# Nanobody mutations at a modelled interface with HypA

The target was HypA from Pseudomonadota, a nickel metallochaperone involved in hydrogenase maturation.

Target sequence: MHEQHLMQDVMRQIESVASREQAGEILRVRVWLGALSHFSAASFTEHFRRLAAGSCMQNASLELTKSEDIHHPDAQGVIIESIDVSPPVAGREDTKMTCSRSREC

Starting nanobody: DVQLVESGGGLVQAGGSLRLSCAASGFTFGTYGMYWGRQAPGKGREWVSGIDPNGDSAAYASSVKGRFTISRDNAKNTLYLQMNNLKPEDTALYYCVKVEGLAAGPPPHIRGIYYWGQGTQVTVSS

Predicted structure:
């Protein structure tokens, strides 16, 4: 439950950035995992890959750092350390992908 | 429309020099930090060097320190990388990167958004 909400919020934030930046591709996402977040690097990766399938994040590399500091102010959550984006490869307006859906949607 | 156009790459012998340029448009260049990144064949993208918005402070990856010099000309909206004493392991696609710092918004917070150009190839032969 807590992990599911947190993962959905992460995906929503990345999608918002992709839309705002008119990104053609998400290259890499770096995430800091709080010590009390209930994510391991492996479990976060599994959730991320499942939710990223079929989206602009499908091929993004994922880099994770798991904190051991239970006293950190953000220990129960995660921080998106960075999102790396690039312009559309083709450059045509009609081939621009949205992060959340196929072109039929 | 952010655009970052790298140039100055090419084929060079080990020990040689190249100067890369990045023409920036679509944003207020002088208010953003900038990076050079690179991607060697079969490897992930790595940070090479960064420079603050004013050009007063620069940082370098240990593998290039003393050989590479980052600079910027805010009047020309241009970022530079002077590469000296090039080695075969410097062979990579070199990218200009715009750094957008901390973005306000709902949690989870985002610390940085990095916008990568299309790159210029540097090939160093032995």
């Amino acid at each position: 439950m807590h992990e599911q909400h947190l993962m959905q919020d992460v995906m929503r934030q990345i999608e918002s950035v992709a839309s705002r930046e008119q990104a053609g591709e998400i290259l890499r996402v770096r995430v800091w995992l709080g010590a009390l977040s209930h994510f391991s690097a492996a479990s976060f990766t599994e959730h991320f890959r499942r939710l990223a399938a079929g989206s602009c994040m499908q091929n993004a590399s994922l880099e994770l750092t798991k904190s051991e500091d239970i006293h950190h102010p953000d220990a129960q959550g995660v921080i998106i350390e960075s999102i790396d984006v690039s312009p559309p490869v083709a450059g045509r307006e009609d081939t621009k992908m949205t992060c959340s859906r196929s072109r039929e949607c | 429309d952010v655009q970052l156009v790298e140039s100055g790459g090419g084929l060079v012998q080990a020990g040689g020099s190249l100067r890369l340029s990045c023409a920036a448009s679509g944003f207020t260049f002088g208010t953003y930090g900038m990076y050079w990144g690179r991607q060697a064949p079969g490897k992930g993208r790595e940070w090479v060097s960064g420079i603050d918005p004013n050009g007063d402070s620069a940082a370098y990856a240990s593998s290039v320190k003393g050989r590479f010099t980052i600079s910027r000309d805010n009047a020309k909206n241009t970022l530079y990388l002077q590469m000296n004493n090039l080695k075969p392991e410097d062979t990579a696609l070199y990218y200009c990167v715009k750094v957008e710092g901390l973005a306000a918004g709902p949690p989870p917070h985002i610390r940085g958004i990095y916008y990568w150009g299309q790159g210029t190839q540097v090939t160093v032969s032995s």

The site comprised a helix (D9 to E21), strand segments (L27 to R30 and V78 to V85) and a loop (S86 to P88). The nanobody's CDR3 and adjoining framework ran alongside target I80 to V85, pairing backbone to backbone as in a β-sheet. All structures and binding outcomes here were computed, and none was tested experimentally.

Numbering is sequential along each chain, not by an antibody scheme. Each mutant was compared with the parent sequence, the best design up to that point. All mutations were in the nanobody, in CDR3 unless noted.

## G112T + Y114L + Y115E

Binder G112 and Y114 made backbone hydrogen bonds along the target strand. Y114 also lay against target S82 and D84, and Y115 against V85 and P87. The mutant ranked far worse and could not be placed reliably. Replacing a ring with a carboxylate beside nonpolar V85 and P87 may have contributed, but no mutation was tested alone.

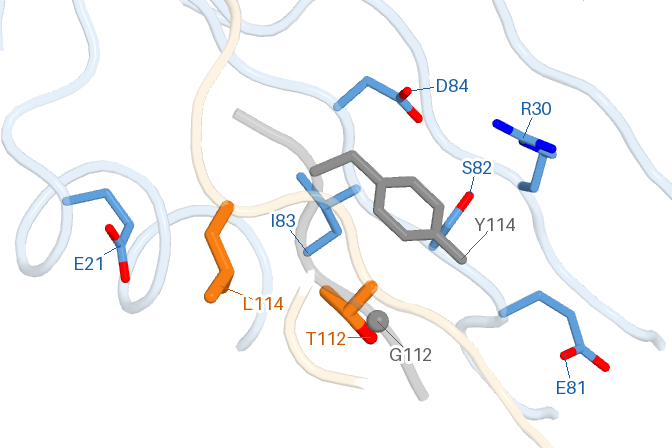
G112T and Y114L overlaid on the parent's pose near target E81 to D84, with old side chains gray, new ones orange and target residues blue. Each close-up shows one of several predicted models, with close polar atoms joined by dashes; the text goes by what most predictions agree on, which may be fewer bonds.

## P106K + I113M

The backbone of binder P106 hydrogen-bonded to target Q13, and I113 touched V17. This mutant was a much poorer predicted binder, with no dependable binding mode. Both replacements were more flexible, which might have loosened the loop against the helix.

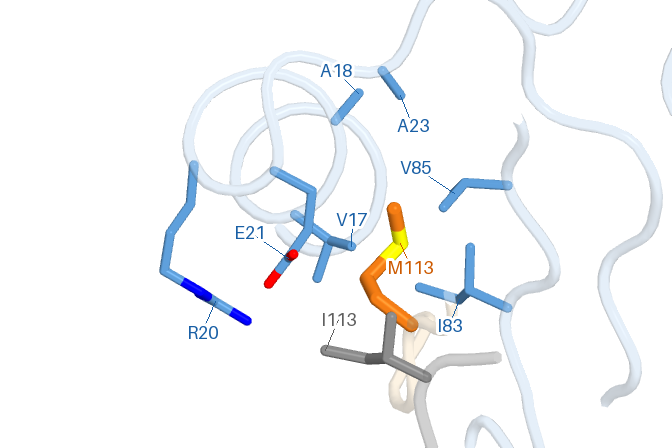
I113M overlaid on the parent's pose near target V17, E21, I83 and V85.

## I113L + Y114A

Binder I113 faced target V17, while Y114 covered S82 and D84 and bonded through its backbone to I83 and V85. The mutant outperformed the start in silico and became the parent sequence. L113 reached target E21, I83 and V85, and binder I110 took up V17, although P108 lost I80. A114 kept the backbone bonds and the D84 contact. The ring therefore seemed dispensable, and leucine may have fitted better between helix and strand.

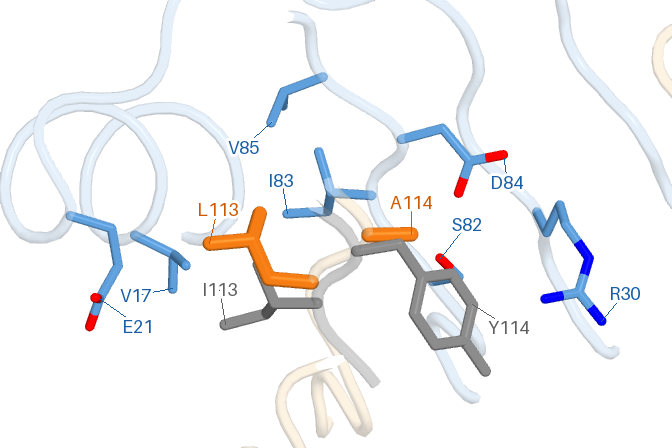
Y114A and I113L with target V17, E21 and S82 to V85.

## H109R + A114R

Binder H109 bonded to target I80 through the backbone, as A114 did to I83 and V85 while touching D84. The pair was predicted to be advantageous and was carried forward. Those contacts persisted, and R114 came near the like-charged target R30. Attraction to acidic D84 could have offset this, but no new salt bridge appeared, and the contacts left the gain unexplained.

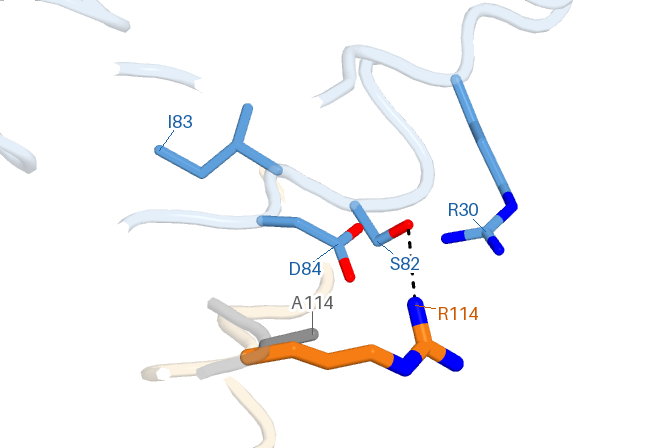
A114R with target R30 and S82 to D84.

## R109L + R114T

Binder R109 paired with the backbone of target I80, and R114 with I83 and V85 beside D84. The mutant underperformed badly in silico, and its position on the target was uncertain. Losing positive charge near an acidic strand was one possible cause, although the earlier H109 and A114 had supported a pose without arginine.

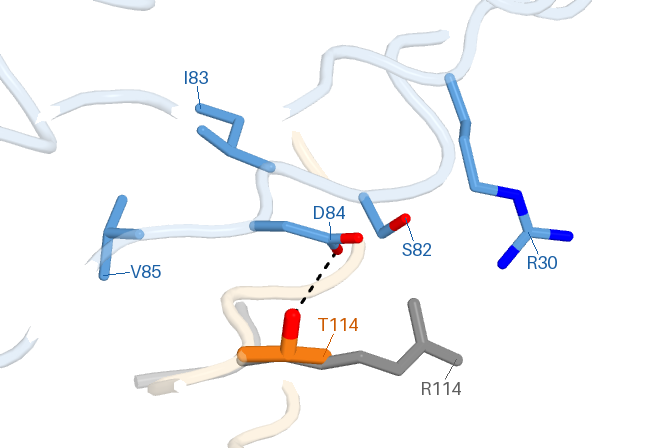
R114T with target R30 and S82 to V85.

## I110P + L113I + R114H

Binder I110 nestled among target Q13, I14, V17 and I80, L113 met E21, I83 and V85, and R114 lay over D84. The combination was predicted to be severely damaging and gave no trustworthy complex. Proline was a plausible culprit, since it restricts the backbone and offers less nonpolar reach, whereas isoleucine at 113 had been accommodated at the start.

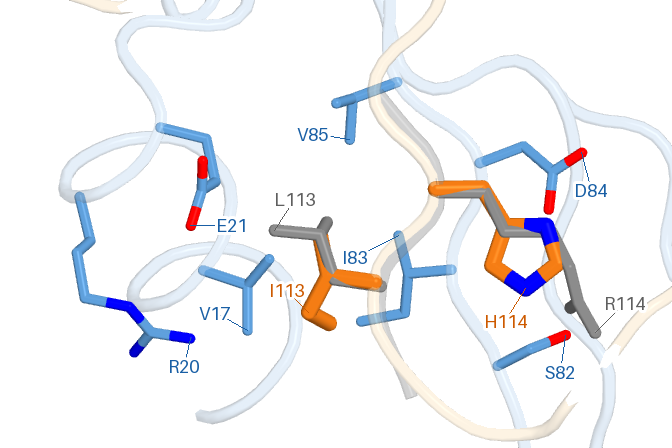
R114H and L113I with target V17, E21 and S82 to V85.

## R109G + R114N

Binder R109 and R114 sat near opposite ends of the paired stretch, at target I80 and at I83 to V85. The mutant ranked far below the parent sequence, with no well-defined docking. Glycine and asparagine both favor strands only weakly, so the pairing may have become harder to hold.

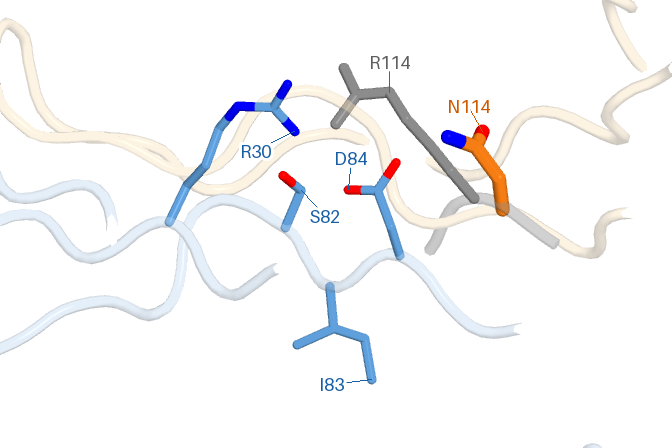
R114N overlaid on the parent's pose near target R30 and S82 to D84.

## P107R + R109D

Binder P107 only grazed target Q13, and R109 bonded to the I80 backbone. A far poorer predicted binder resulted, and its pose was unresolved. Removing proline may have relaxed the loop, and aspartate, a weak strand former, may have disturbed the pairing.

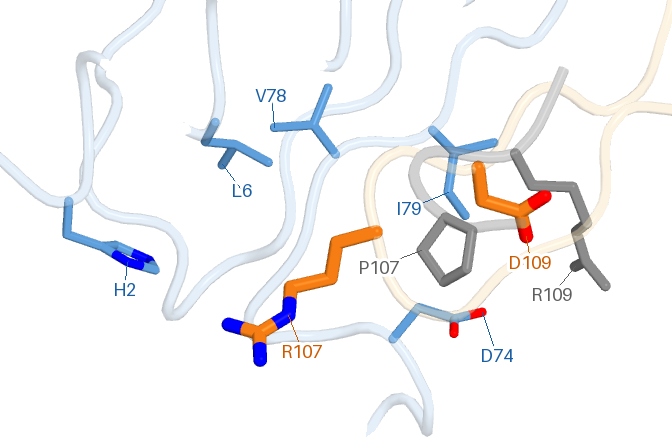
R109D and P107R with target H2, L6, D74, V78 and I79.

## P53G + E100V + G112E

Binder P53, in CDR2, had no persistent target contact. E100 sat near the like-charged target E21, and G112 bonded to the E81 and I83 backbones. The mutant ranked better and became the parent sequence.

Neither G53 nor V100 made lasting contact, but the charge opposition with E21 was gone. E112 kept the backbone bonds and added contact with target S82. Binder I110 gained I83 and R114 gained S82, while R114 also approached target R28 and framework R45 lost L27. Reduced repulsion and a firmer strand were both plausible, though their contributions could not be separated.

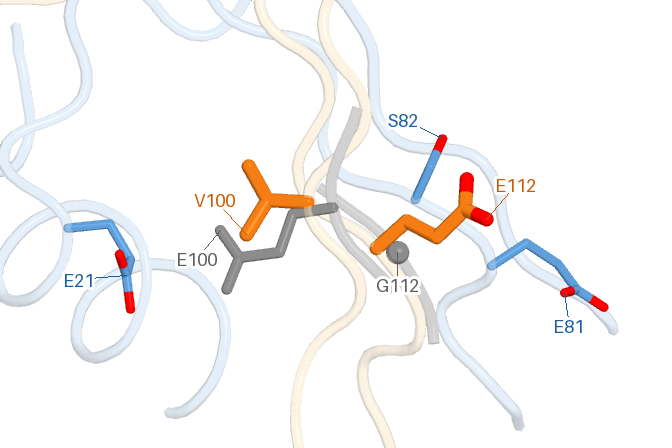
G112E and E100V with target E21, E81 and S82.

## P107L + Y115S

Binder P107 brushed target Q13. Y115 rested on V85 and P87 and now hydrogen-bonded to the E21 backbone. The mutant underperformed in silico. S115 retained only a faint touch on V85, and L107 reached target D74, G77 and I79. Binder V100, L102 and P108 found new contacts, but P106 lost its Q13 bond and P108 no longer rested on D9 and Q13. The gains apparently did not repay the lost ring and helix contacts.

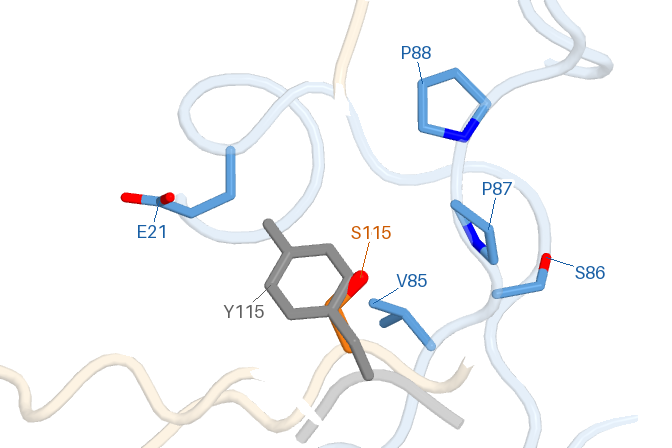
Y115S with target E21 and V85 to P88.

## G33A + G101A + L113I

Binder G33, in CDR1, and G101 had no stable target contacts, while L113 touched target E21, I83 and V85. The mutations were predicted to be tolerated, ranking about level with the parent sequence, which was retained. Neither alanine engaged the target. I113 kept leucine's partners and added V17, while binder P106 lost its Q13 bond and I110 lost I83. Either isomer appeared to suit this space.

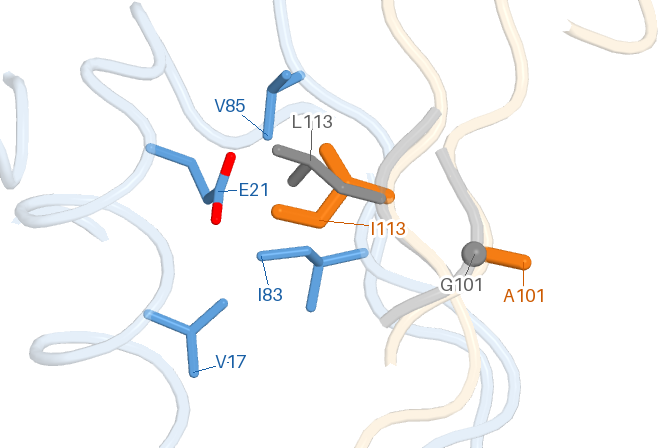
L113I and G101A with target V17, E21, I83 and V85.

## P106T + R111W

Binder P106 bonded to target Q13. R111 lay along I79 and E81, paired with the I80 backbone and formed a salt bridge to E81. This mutant was a poorer predicted binder. T106 preserved the Q13 bond and W111 kept everything but the salt bridge, while binder E112 lost S82. The missing charge pair was the likeliest cost.

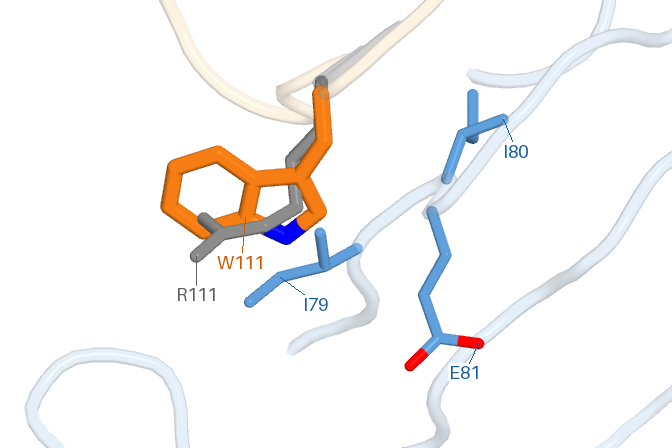
R111W with target I79, I80 and E81.

## R111Y + L113T

Binder R111 supplied the salt bridge to target E81, and L113 sat against E21, I83 and V85. The mutant ranked far worse, and its pose shifted. Y111 kept the neighboring contacts without the bridge, and T113 exchanged E21 for V17. Binder P108 lost packing against Q13, and R114 left S82 and R28. A small, polar residue in a largely nonpolar space probably compounded the loss of charge.

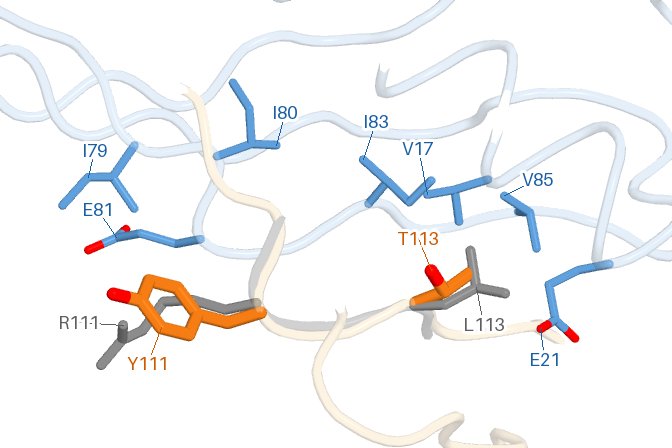
R111Y and L113T with target V17, E21, I79 to E81, I83 and V85.

## Y35W + R109N

Binder Y35, in CDR1, made no regular target contact, and R109 bonded to the backbone of target I80. The pair was predicted to be damaging. Yet N109 kept that bond, W35 stayed clear of the target, and binder R114 gained a hydrogen bond to S82. The contacts did not account for the decline.

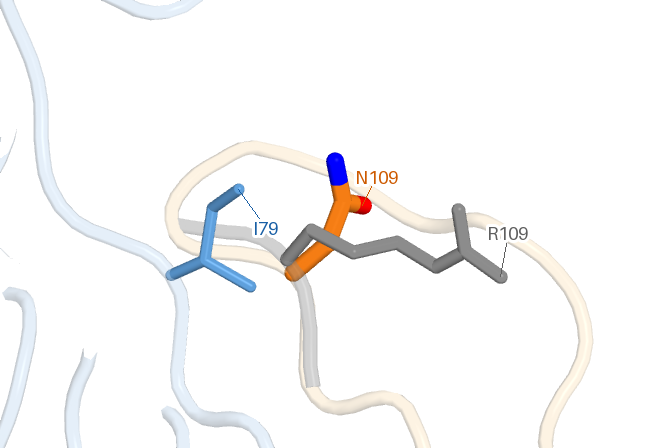
R109N with target I79.

## P108F + L113W

Binder P108 sat against target D9, V10 and Q13, with a backbone bond to Q13, and L113 touched E21, I83 and V85. In silico, the mutant greatly underperformed. W113 additionally reached target I14, V17, A18, A23 and I26, while F108 left D9 and V10 to lie by Q13 and V17. Hydrogen bonding to Q13 passed from binder P106 and P108 to P107 and R109. The bulky rings probably forced the loop into a less favorable shape despite the added contacts.

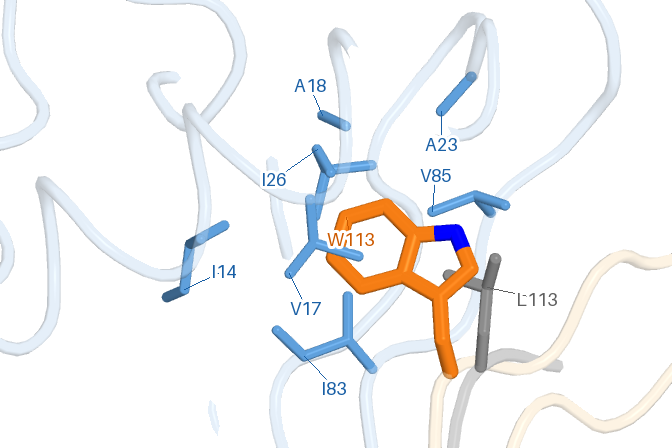
L113W with target I14, V17, A18, A23, I26, I83 and V85.

## R111E + Y115D

Binder R111 was salt-bridged to target E81, and Y115 covered V85 and P87 while bonding to the E21 backbone. The mutant was a far poorer predicted binder, without a credible pose. Placing carboxylates near E81 and E21 presumably introduced repulsion while removing the salt bridge and ring.

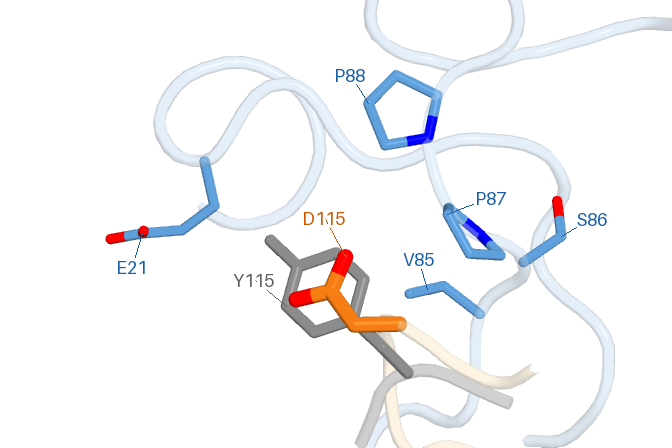
Y115D overlaid on the parent's pose near target E21 and V85 to P88.

## Final design and target preferences

The best design carried P53G + E100V + H109R + G112E + I113L + Y114R. It ranked far better than the start, and its interface was predicted with confidence.

Final sequence: DVQLVESGGGLVQAGGSLRLSCAASGFTFGTYGMYWGRQAPGKGREWVSGIDGNGDSAAYASSVKGRFTISRDNAKNTLYLQMNNLKPEDTALYYCVKVVGLAAGPPPRIRELRYWGQGTQVTVSS

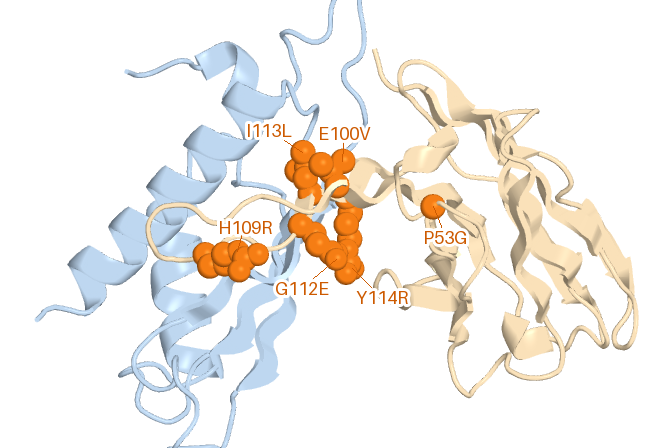
The final complex, with the target pale blue, the nanobody pale orange and side chains that differ from the start shown as orange spheres.

The predictions favored backbone pairing with target I80 to V85 through binder positions 109, 111, 112, 114 and framework W116, which also contacted L27 and D84. Toward the helix, they favored medium aliphatic side chains, I110 and leucine or isoleucine at 113, with P106 to P108 retained near Q13. Arginine at 111 suited target E81, and tyrosine at 115 suited V85, P87 and the E21 backbone. R109, V100, E112 and R114 accompanied predicted gains, with less clear individual roles.

The predictions argued against losing the positive charge at 111, placing small or acidic residues at 115, introducing proline at 110, and using polar or very bulky residues at 113. Acidic side chains near target E21 also appeared unfavorable. Because every mutant combined several mutations, these preferences remained inferences.